Client: How does a binder grip a set of strands where nonpolar and aromatic side chains lie among arginines and histidines? That is the surface offered by my target, a polysaccharide biosynthesis/export family protein from Verrucomicrobiae.

The target sequence, possibly a single domain: MAASQADNGTIKVGDELELFVTEDPVFNGRYLVRERGDIIIPDIGRIQLQGLNVESAERRVESRLEQGQIKDATVILDRIRDTGPGPAVAGASRMLVYMTGAVQKPGQHMLTVPEGRPLGVYEAILISGGTGRFADEQKVHVLRMDAKRVRHRIPVNIKLIRQGETPDPAIGQGDVVVVPEKVFGF

The starting 68-residue minibinder: NAAFAADPGGRYFFTLDEQIAMLRDFIEFFEEQREQGGDDSEEERRELENVIAMLKQILERLLERRRQ

Predicted complex (target, then binder):
Amino acid sequence: MAASQADNGTIKVGDELELFVTEDPVFNGRYLVRERGDIIIPDIGRIQLQGLNVESAERRVESRLEQGQIKDATVILDRIRDTGPGPAVAGASRMLVYMTGAVQKPGQHMLTVPEGRPLGVYEAILISGGTGRFADEQKVHVLRMDAKRVRHRIPVNIKLIRQGETPDPAIGQGDVVVVPEKVFGF
Amino acid sequence: NAAFAADPGGRYFFTLDEQIAMLRDFIEFFEEQREQGGDDSEEERRELENVIAMLKQILERLLERRRQ
Repeated sequence: MAASQADNGTIKVGDELELFVTEDPVFNGRYLVRERGDIIIPDIGRIQLQGLNVESAERRVESRLEQGQIKDATVILDRIRDTGPGPAVAGASRMLVYMTGAVQKPGQHMLTVPEGRPLGVYEAILISGGTGRFADEQKVHVLRMDAKRVRHRIPVNIKLIRQGETPDPAIGQGDVVVVPEKVFGF
Repeated sequence: NAAFAADPGGRYFFTLDEQIAMLRDFIEFFEEQREQGGDDSEEERRELENVIAMLKQILERLLERRRQ
């Protein structure tokens, strides 16, 4: 039984999609395909995606973004797959992430994925030892590879997250978290 | 996948070979991005170089562990 017929490349209700918009990273993030077959992008609205292949879905999202604030949108959509358990380790899911910049413990971190919810970027930083001295917590970002092997920046304002003003976005396998130092004189 | 002798509790959650393979692929990815990023700012280029250097240092440590 090959897996080919189980995944024909079309978007289905319940899929989680990771969206990358090169021209405006504010739209970068994960979007659930709701029961009506759509996703909701803040300030853009509902976009019907069920039944489209990924390439067609990218064009549709591009078109909707171009009707608004972006002249020539470049959209990458990745379907987030539930691949089942990770390596055969005592029932816990793990991910590898990388911390660099003004962090206490730069390098590779193996993190436990919480049951029933995503691990947050700020949460991951704290588990990994926290930010270092002179961290510019407002300019943190994540470097993430999409399914087409293109690098994207996902901005993460730790200060706002800590203050409870924005949600903590999900961190993912292979993410590189960059914590810049503050630049004095600006 | 079983109990290992290395770090906290003597366990790895990815095999050493899997981690090495993932790092090699990831380094290649960032090197390709550096080569294709002709419009990158100096800051963006420096960031990529720093990430590549970090990943290579991690890879060197993992390769050393595998030799043991």

Consultant: It has to cover the greasy groups while leaving charges access to water or a partner. Every structure and binding effect here is computed, not measured. The binder starts with a loop and two helices against the target: its Phe14 rests on target Leu96 and Met110, its Leu23, Phe26, Leu55 and Ile58 surround target Tyr98, and its Asp25 and Asp40 pair with target Arg149 and Arg151, respectively.

Client: What do the binder substitutions F13M and F29Y do?

Consultant: The variant ranks far worse, with no reliable placement. Loop residue Phe13 has no steady contact to lose, whereas Phe29 in helix 1 lies against target Met145, Arg149, Val150 and Arg151. An added hydroxyl may fit poorly there.

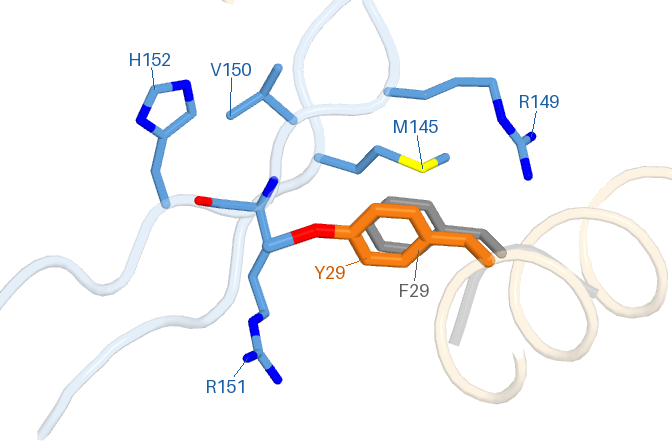
F29Y beside target Met145 and Arg149 to His152, with the old side chain gray, the new one orange and target residues blue. Dashes in these pictures mark polar contacts in a single prediction; the text follows the consensus of the predictions, so the two can differ.

Client: And L23M with D40N?

Consultant: The calculation strongly disfavors them and finds no trustworthy pose. Leu23 in helix 1 normally touches target Tyr98, and loop residue Asp40 pairs with target Arg151. Extra flexibility, lost charge or both could be responsible.

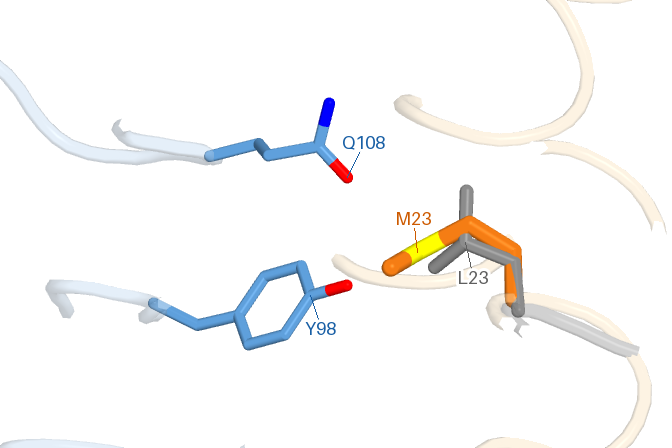
L23M near target Tyr98 and Gln108, overlaid on the earlier pose.

Client: What about F14Y and V51I?

Consultant: That variant ranks worse. In the loop, Tyr14 keeps target Leu96 and Met110, loses Met95, and hydrogen-bonds to Gln173 and the Arg94 backbone. In helix 2, Ile51 meets target Val176 as valine does. The new bonds may not repay the cost of shedding water.

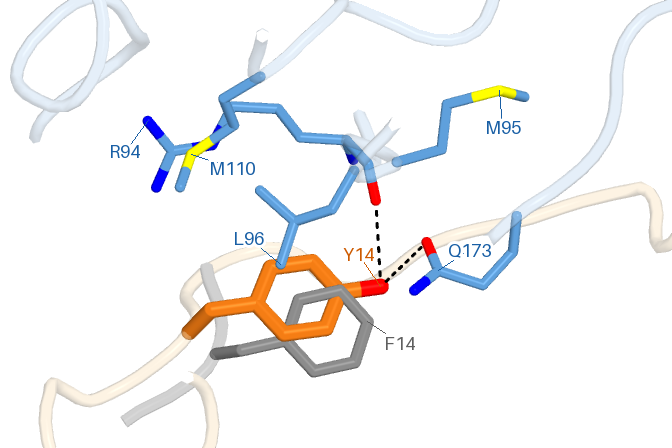
F14Y among target Arg94, Met95, Leu96, Met110 and Gln173.

Client: How do L48F and M54I fare in helix 2?

Consultant: They are predicted to destabilize the complex greatly, leaving its geometry uncertain. Binder Leu48 originally leans on target Arg151, and binder Met54 on target Thr100. Perhaps a ring or a branched chain fits those spaces badly.

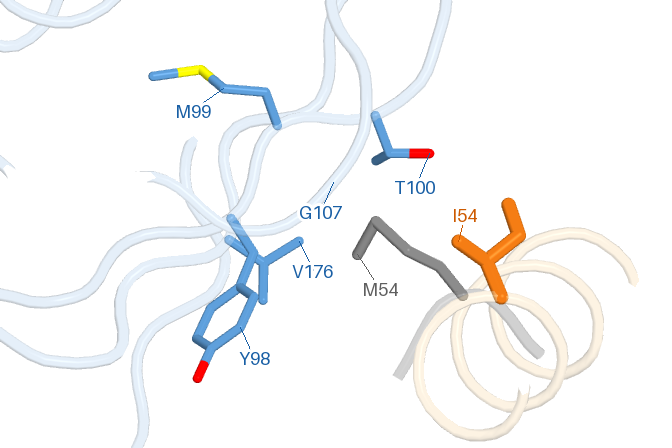
M54I near target Tyr98 and Thr100, overlaid on the earlier pose.

Client: F14M with F29K?

Consultant: This is a much poorer predicted binder, in a shifted pose. Binder Met14 retains only target Leu96. Binder Lys29 loses target Val150 and Arg151 and brings positive charge near Arg149, so thinner packing and repulsion probably outweigh contacts gained elsewhere.

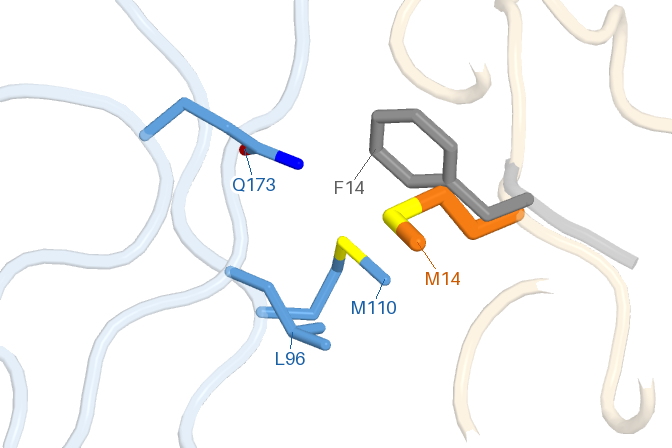
F14M beside target Leu96, Met110 and Gln173.

Client: What happens with Y12I and L55N?

Consultant: The variant ranks far worse and cannot be placed confidently. Loop residue Tyr12 only grazes target Val89, while Leu55 in helix 2 covers target Tyr98. A polar amide against that ring seems the likelier problem.

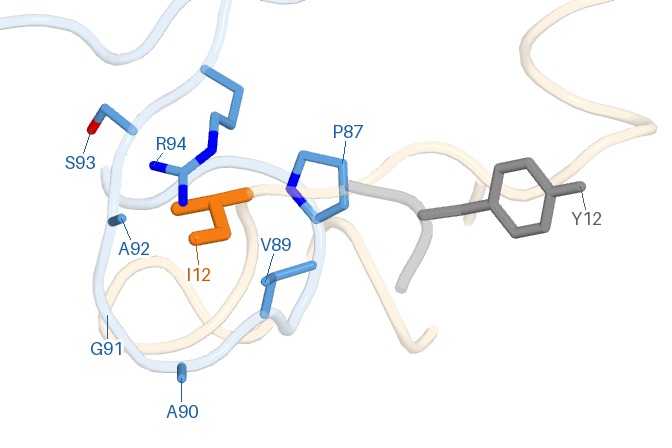
Y12I near target Val89 to Arg94, overlaid on the earlier pose.

Client: Suppose helix 1 takes F26Y and F29L.

Consultant: The ranking is essentially unchanged, so the start remains the best design so far. Binder Tyr26 keeps target Tyr98 and Gly174, adding Met145 and a hydrogen bond to the Gly174 backbone. Binder Leu29 gives up target Val150 and Arg151. Gains and losses may cancel.

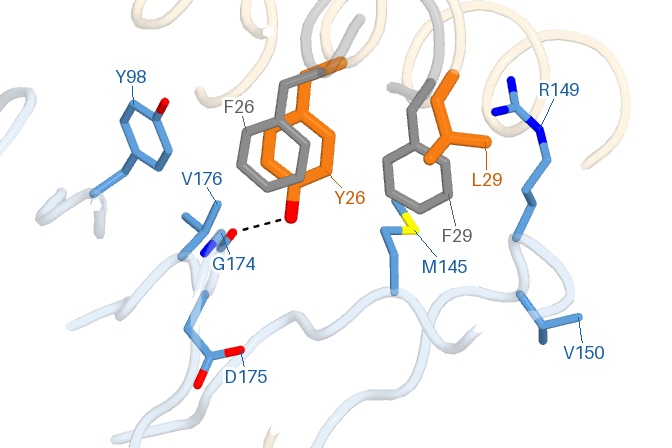
F26Y and F29L with target Tyr98, Met145, Arg149 and Gly174.

Client: And L48M plus I58M?

Consultant: They are heavily disfavored, and no dependable pose emerges. In helix 2, Leu48 originally touches target Arg151, and binder Ile58 fits against target Tyr98, Gly107 and Gln108. Methionine is also nonpolar, but may cost more to hold still.

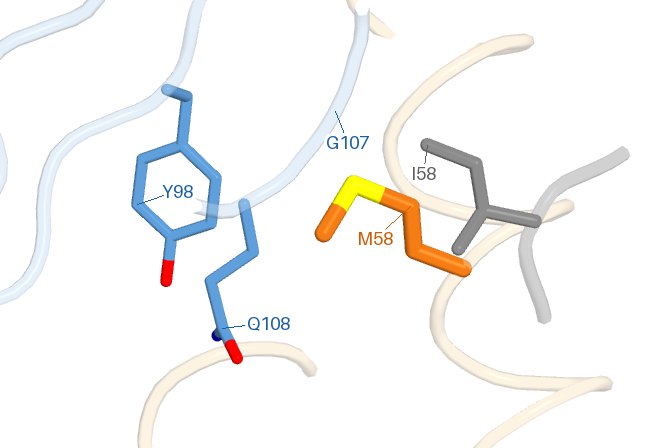
I58M beside target Tyr98, Gly107 and Gln108.

Client: What of N1W and F13L in the loop?

Consultant: Predicted binding stays about level, and neither is kept. Position 1 still lacks a steady partner. The pose shifts, with binder Leu13 reaching target Arg30 and Arg94 and binder Phe4 reaching target Gln173, to no evident benefit.

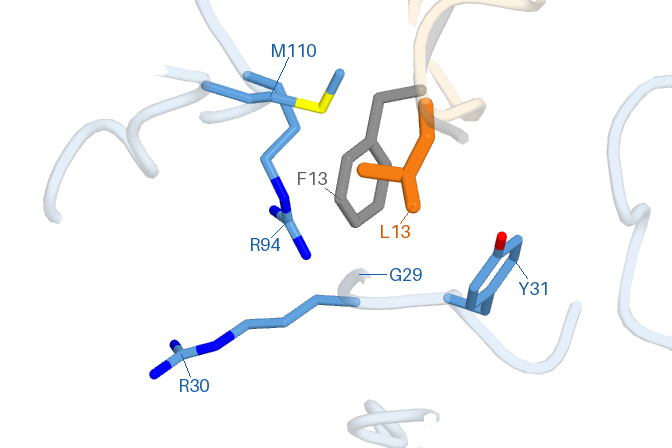
F13L near target Arg30 and Arg94.

Client: Q19I together with L23W?

Consultant: That pair ranks far worse. Binder Gln19's hydrogen bond to target Gln108 disappears, and both new helix 1 residues settle on target Tyr98 in a different pose, the tryptophan also reaching Val176. Its bulk may force the rearrangement.

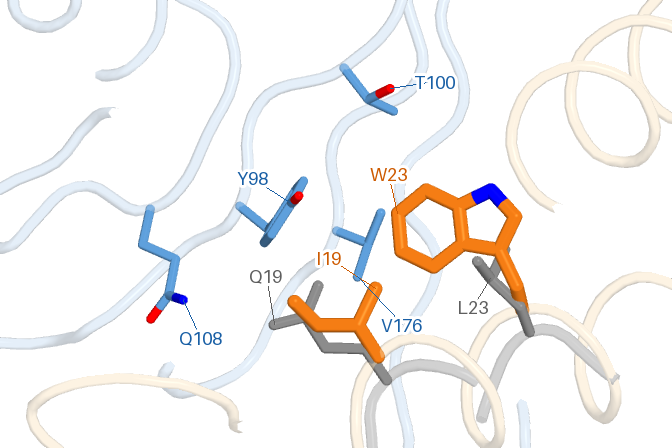
L23W and Q19I with target Tyr98, Gln108 and Val176.

Client: How about F14N and L55R?

Consultant: The prediction is a greatly destabilized complex with no clear arrangement. Binder Phe14 and Leu55 normally cover target Leu96 and Tyr98, respectively, and an amide and a charged group presumably make poor replacements.

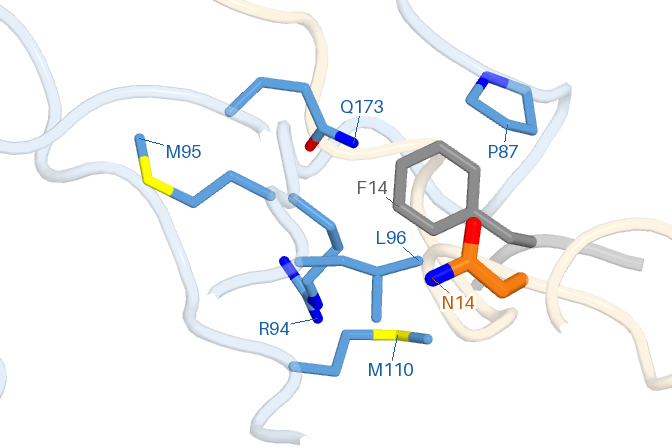
F14N near target Leu96 and Met110, overlaid on the earlier pose.

Client: What do F13D and F29E give?

Consultant: A poorer predicted binder. In a shifted pose, binder Asp13 forms a salt bridge with target Arg94, and binder Glu29 with target Arg149. But packing on target Val150 and Arg151 is lost, and charge pairing apparently fails to compensate.

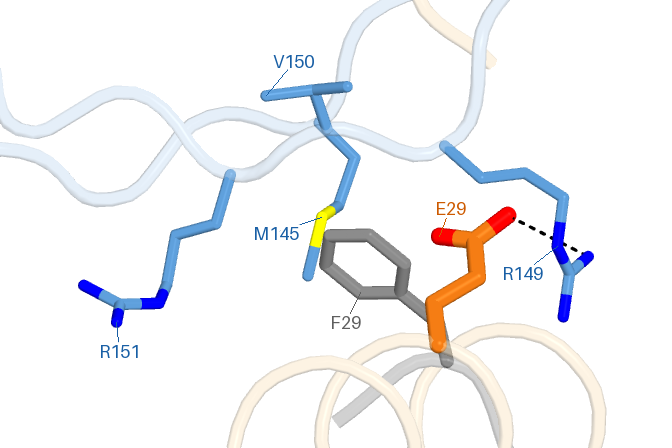
F29E beside target Met145, Arg149, Val150 and Arg151.

Client: And F14L with E47R?

Consultant: The calculation strongly disfavors this variant and leaves its placement unresolved. Position 14 loses its ring. Glu47 in helix 2 ordinarily hydrogen-bonds to target His141 and touches Leu143 and Val178, where a longer, positive arginine may not fit.

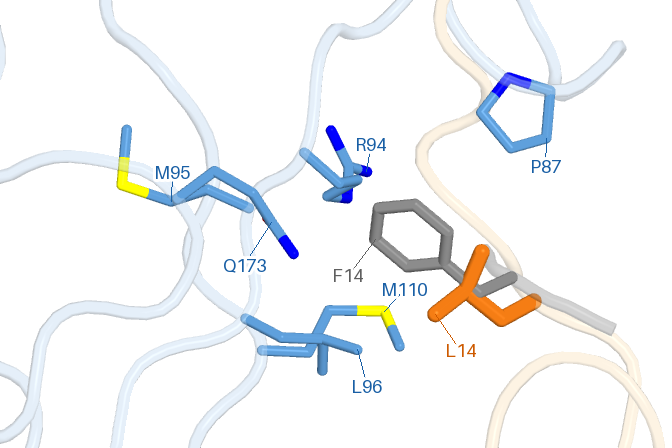
F14L near target Leu96 and Met110, overlaid on the earlier pose.

Client: D25S and F30I, in helix 1?

Consultant: They rank far worse. Binder Ser25 loses the salt bridge to target Arg149, and binder Ile30 lacks phenylalanine's contacts with target Leu143 and Val176. The pose shifts, creating other contacts but pulling binder Phe14 off most of its patch, so the damage seems to spread.

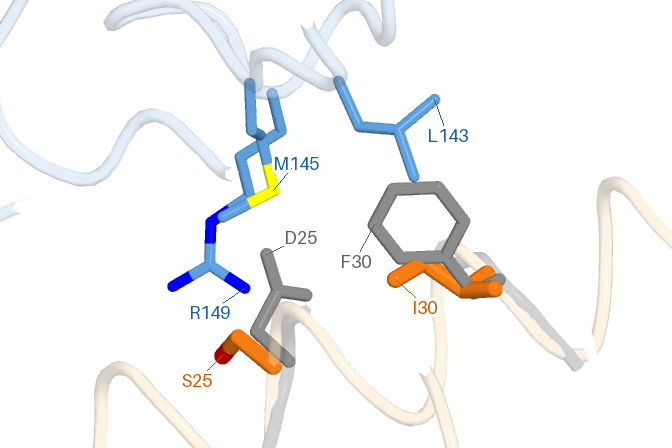
F30I and D25S with target Leu143, Met145 and Arg149.

Client: What about F13I and Q19I?

Consultant: They are predicted to destabilize the complex. Binder Ile13 finds no lasting partner, and as the pose shifts, binder Ile19 trades the hydrogen bond to target Gln108 for packing on Leu96. That bond may help position helix 1.

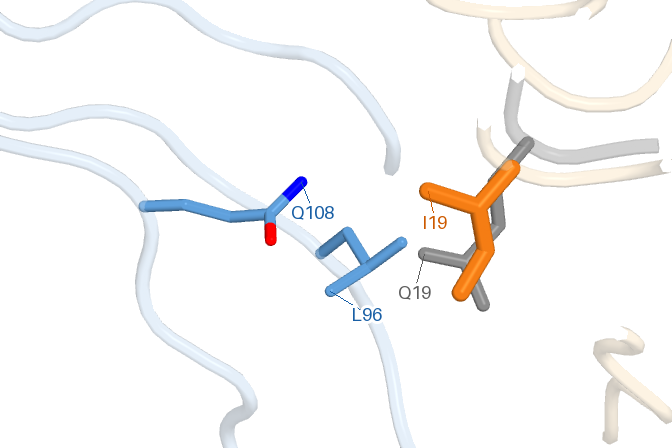
Q19I beside target Leu96 and Gln108.

Client: How does Q19S fare with D25W?

Consultant: The variant is a far poorer predicted binder, and its position on the target is uncertain. Binder Gln19 normally hydrogen-bonds to target Gln108, and binder Asp25 pairs with target Arg149. Serine may be too short for the first link, and tryptophan lacks the charge for the second.

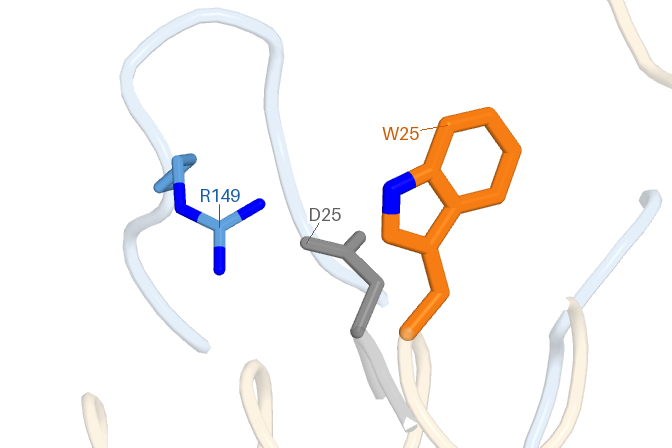
D25W near target Arg149, overlaid on the earlier pose.

Client: And R11K with F13M?

Consultant: This variant ranks better and becomes the best design so far. Neither original loop residue holds the target steadily. Now binder Lys11 forms a backbone-to-backbone hydrogen bond with target Arg94, and binder Met13 touches target Pro42. The loop may sit better, though neither substitution can claim the credit alone. It also hints that F29Y is the liability in the earlier pairing with F13M.

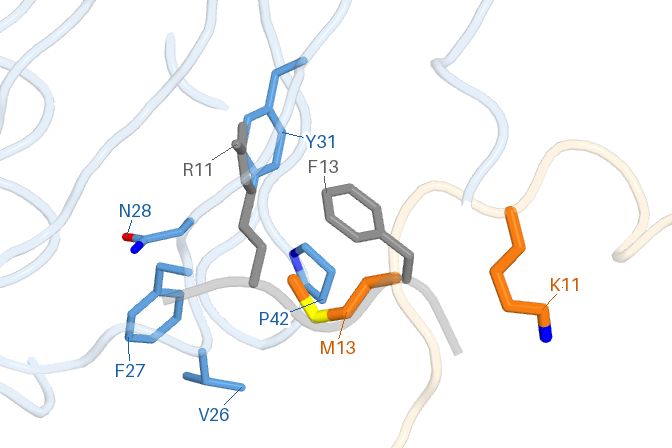
F13M and R11K with target Val26 to Asn28, Tyr31 and Pro42.

Client: On that background, what do F26Q and I58V do?

Consultant: The calculation favors them, and both are kept. Binder Gln26 stays on target Tyr98, loses Met145, and hydrogen-bonds to the Gly174 backbone where phenylalanine only packs. Binder Val58 keeps target Gly107 and Gln108 but leaves Tyr98. As the pose shifts, binder Met54 reaches that ring and binder Glu32 forms a salt bridge with target Arg149. The smaller side chains may let the helices settle more favorably.

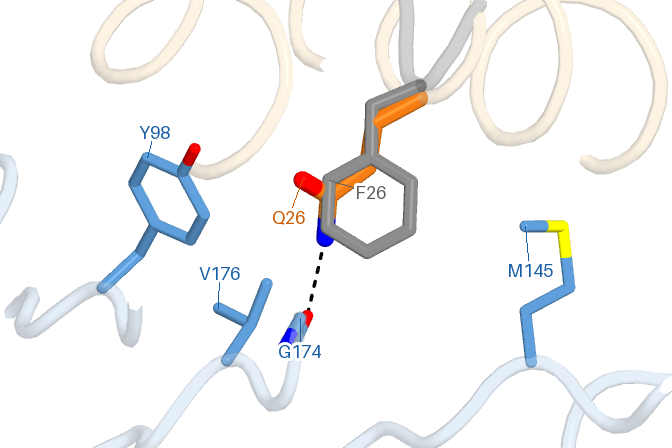
F26Q beside target Tyr98, Met145, Gly174 and Val176.

Client: Which design is best overall?

Consultant: The one carrying R11K, F13M, F26Q and I58V, which ranks far better than the start and has a confidently predicted interface.

Its sequence: NAAFAADPGGKYMFTLDEQIAMLRDQIEFFEEQREQGGDDSEEERRELENVIAMLKQVLERLLERRRQ

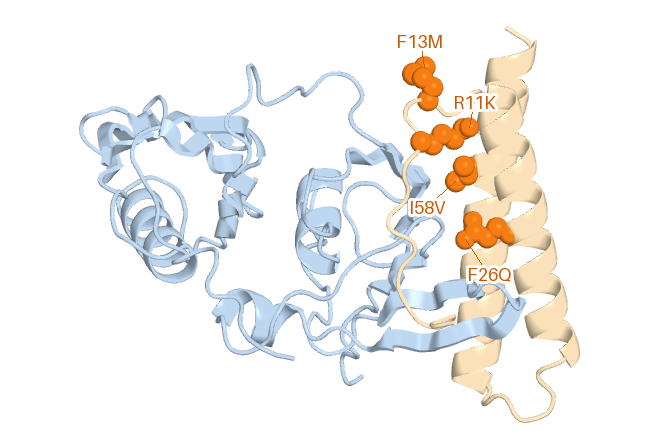
The final complex, with the target pale blue, the binder pale orange and side chains that differ from the start as orange spheres.

Client: So what does this target want from a binder?

Consultant: Because the substitutions come in pairs, individual preferences are inferences. The predictions favor phenylalanine at binder positions 14, 29 and 30, covering the target patches around Leu96, Met145 and Leu143, and leucine at 23 and 55 against target Tyr98. They also favor retaining the nonpolar face of helix 2, including Leu48, Val51 and Met54, with valine sufficient at 58 alongside Gln26.

Favored polar groups have specific partners: binder Gln19 with target Gln108, binder Gln26 with the target Gly174 backbone, binder Glu47 with target His141, and binder Asp25 and Glu32 with target Arg149. In the binder's loop, Lys11 and Met13 are favored together.

The predictions argue against polar replacements at binder positions 14 and 55, positive charge at 29 or 47, great bulk at 23, and giving up aromatic packing merely to gain a salt bridge.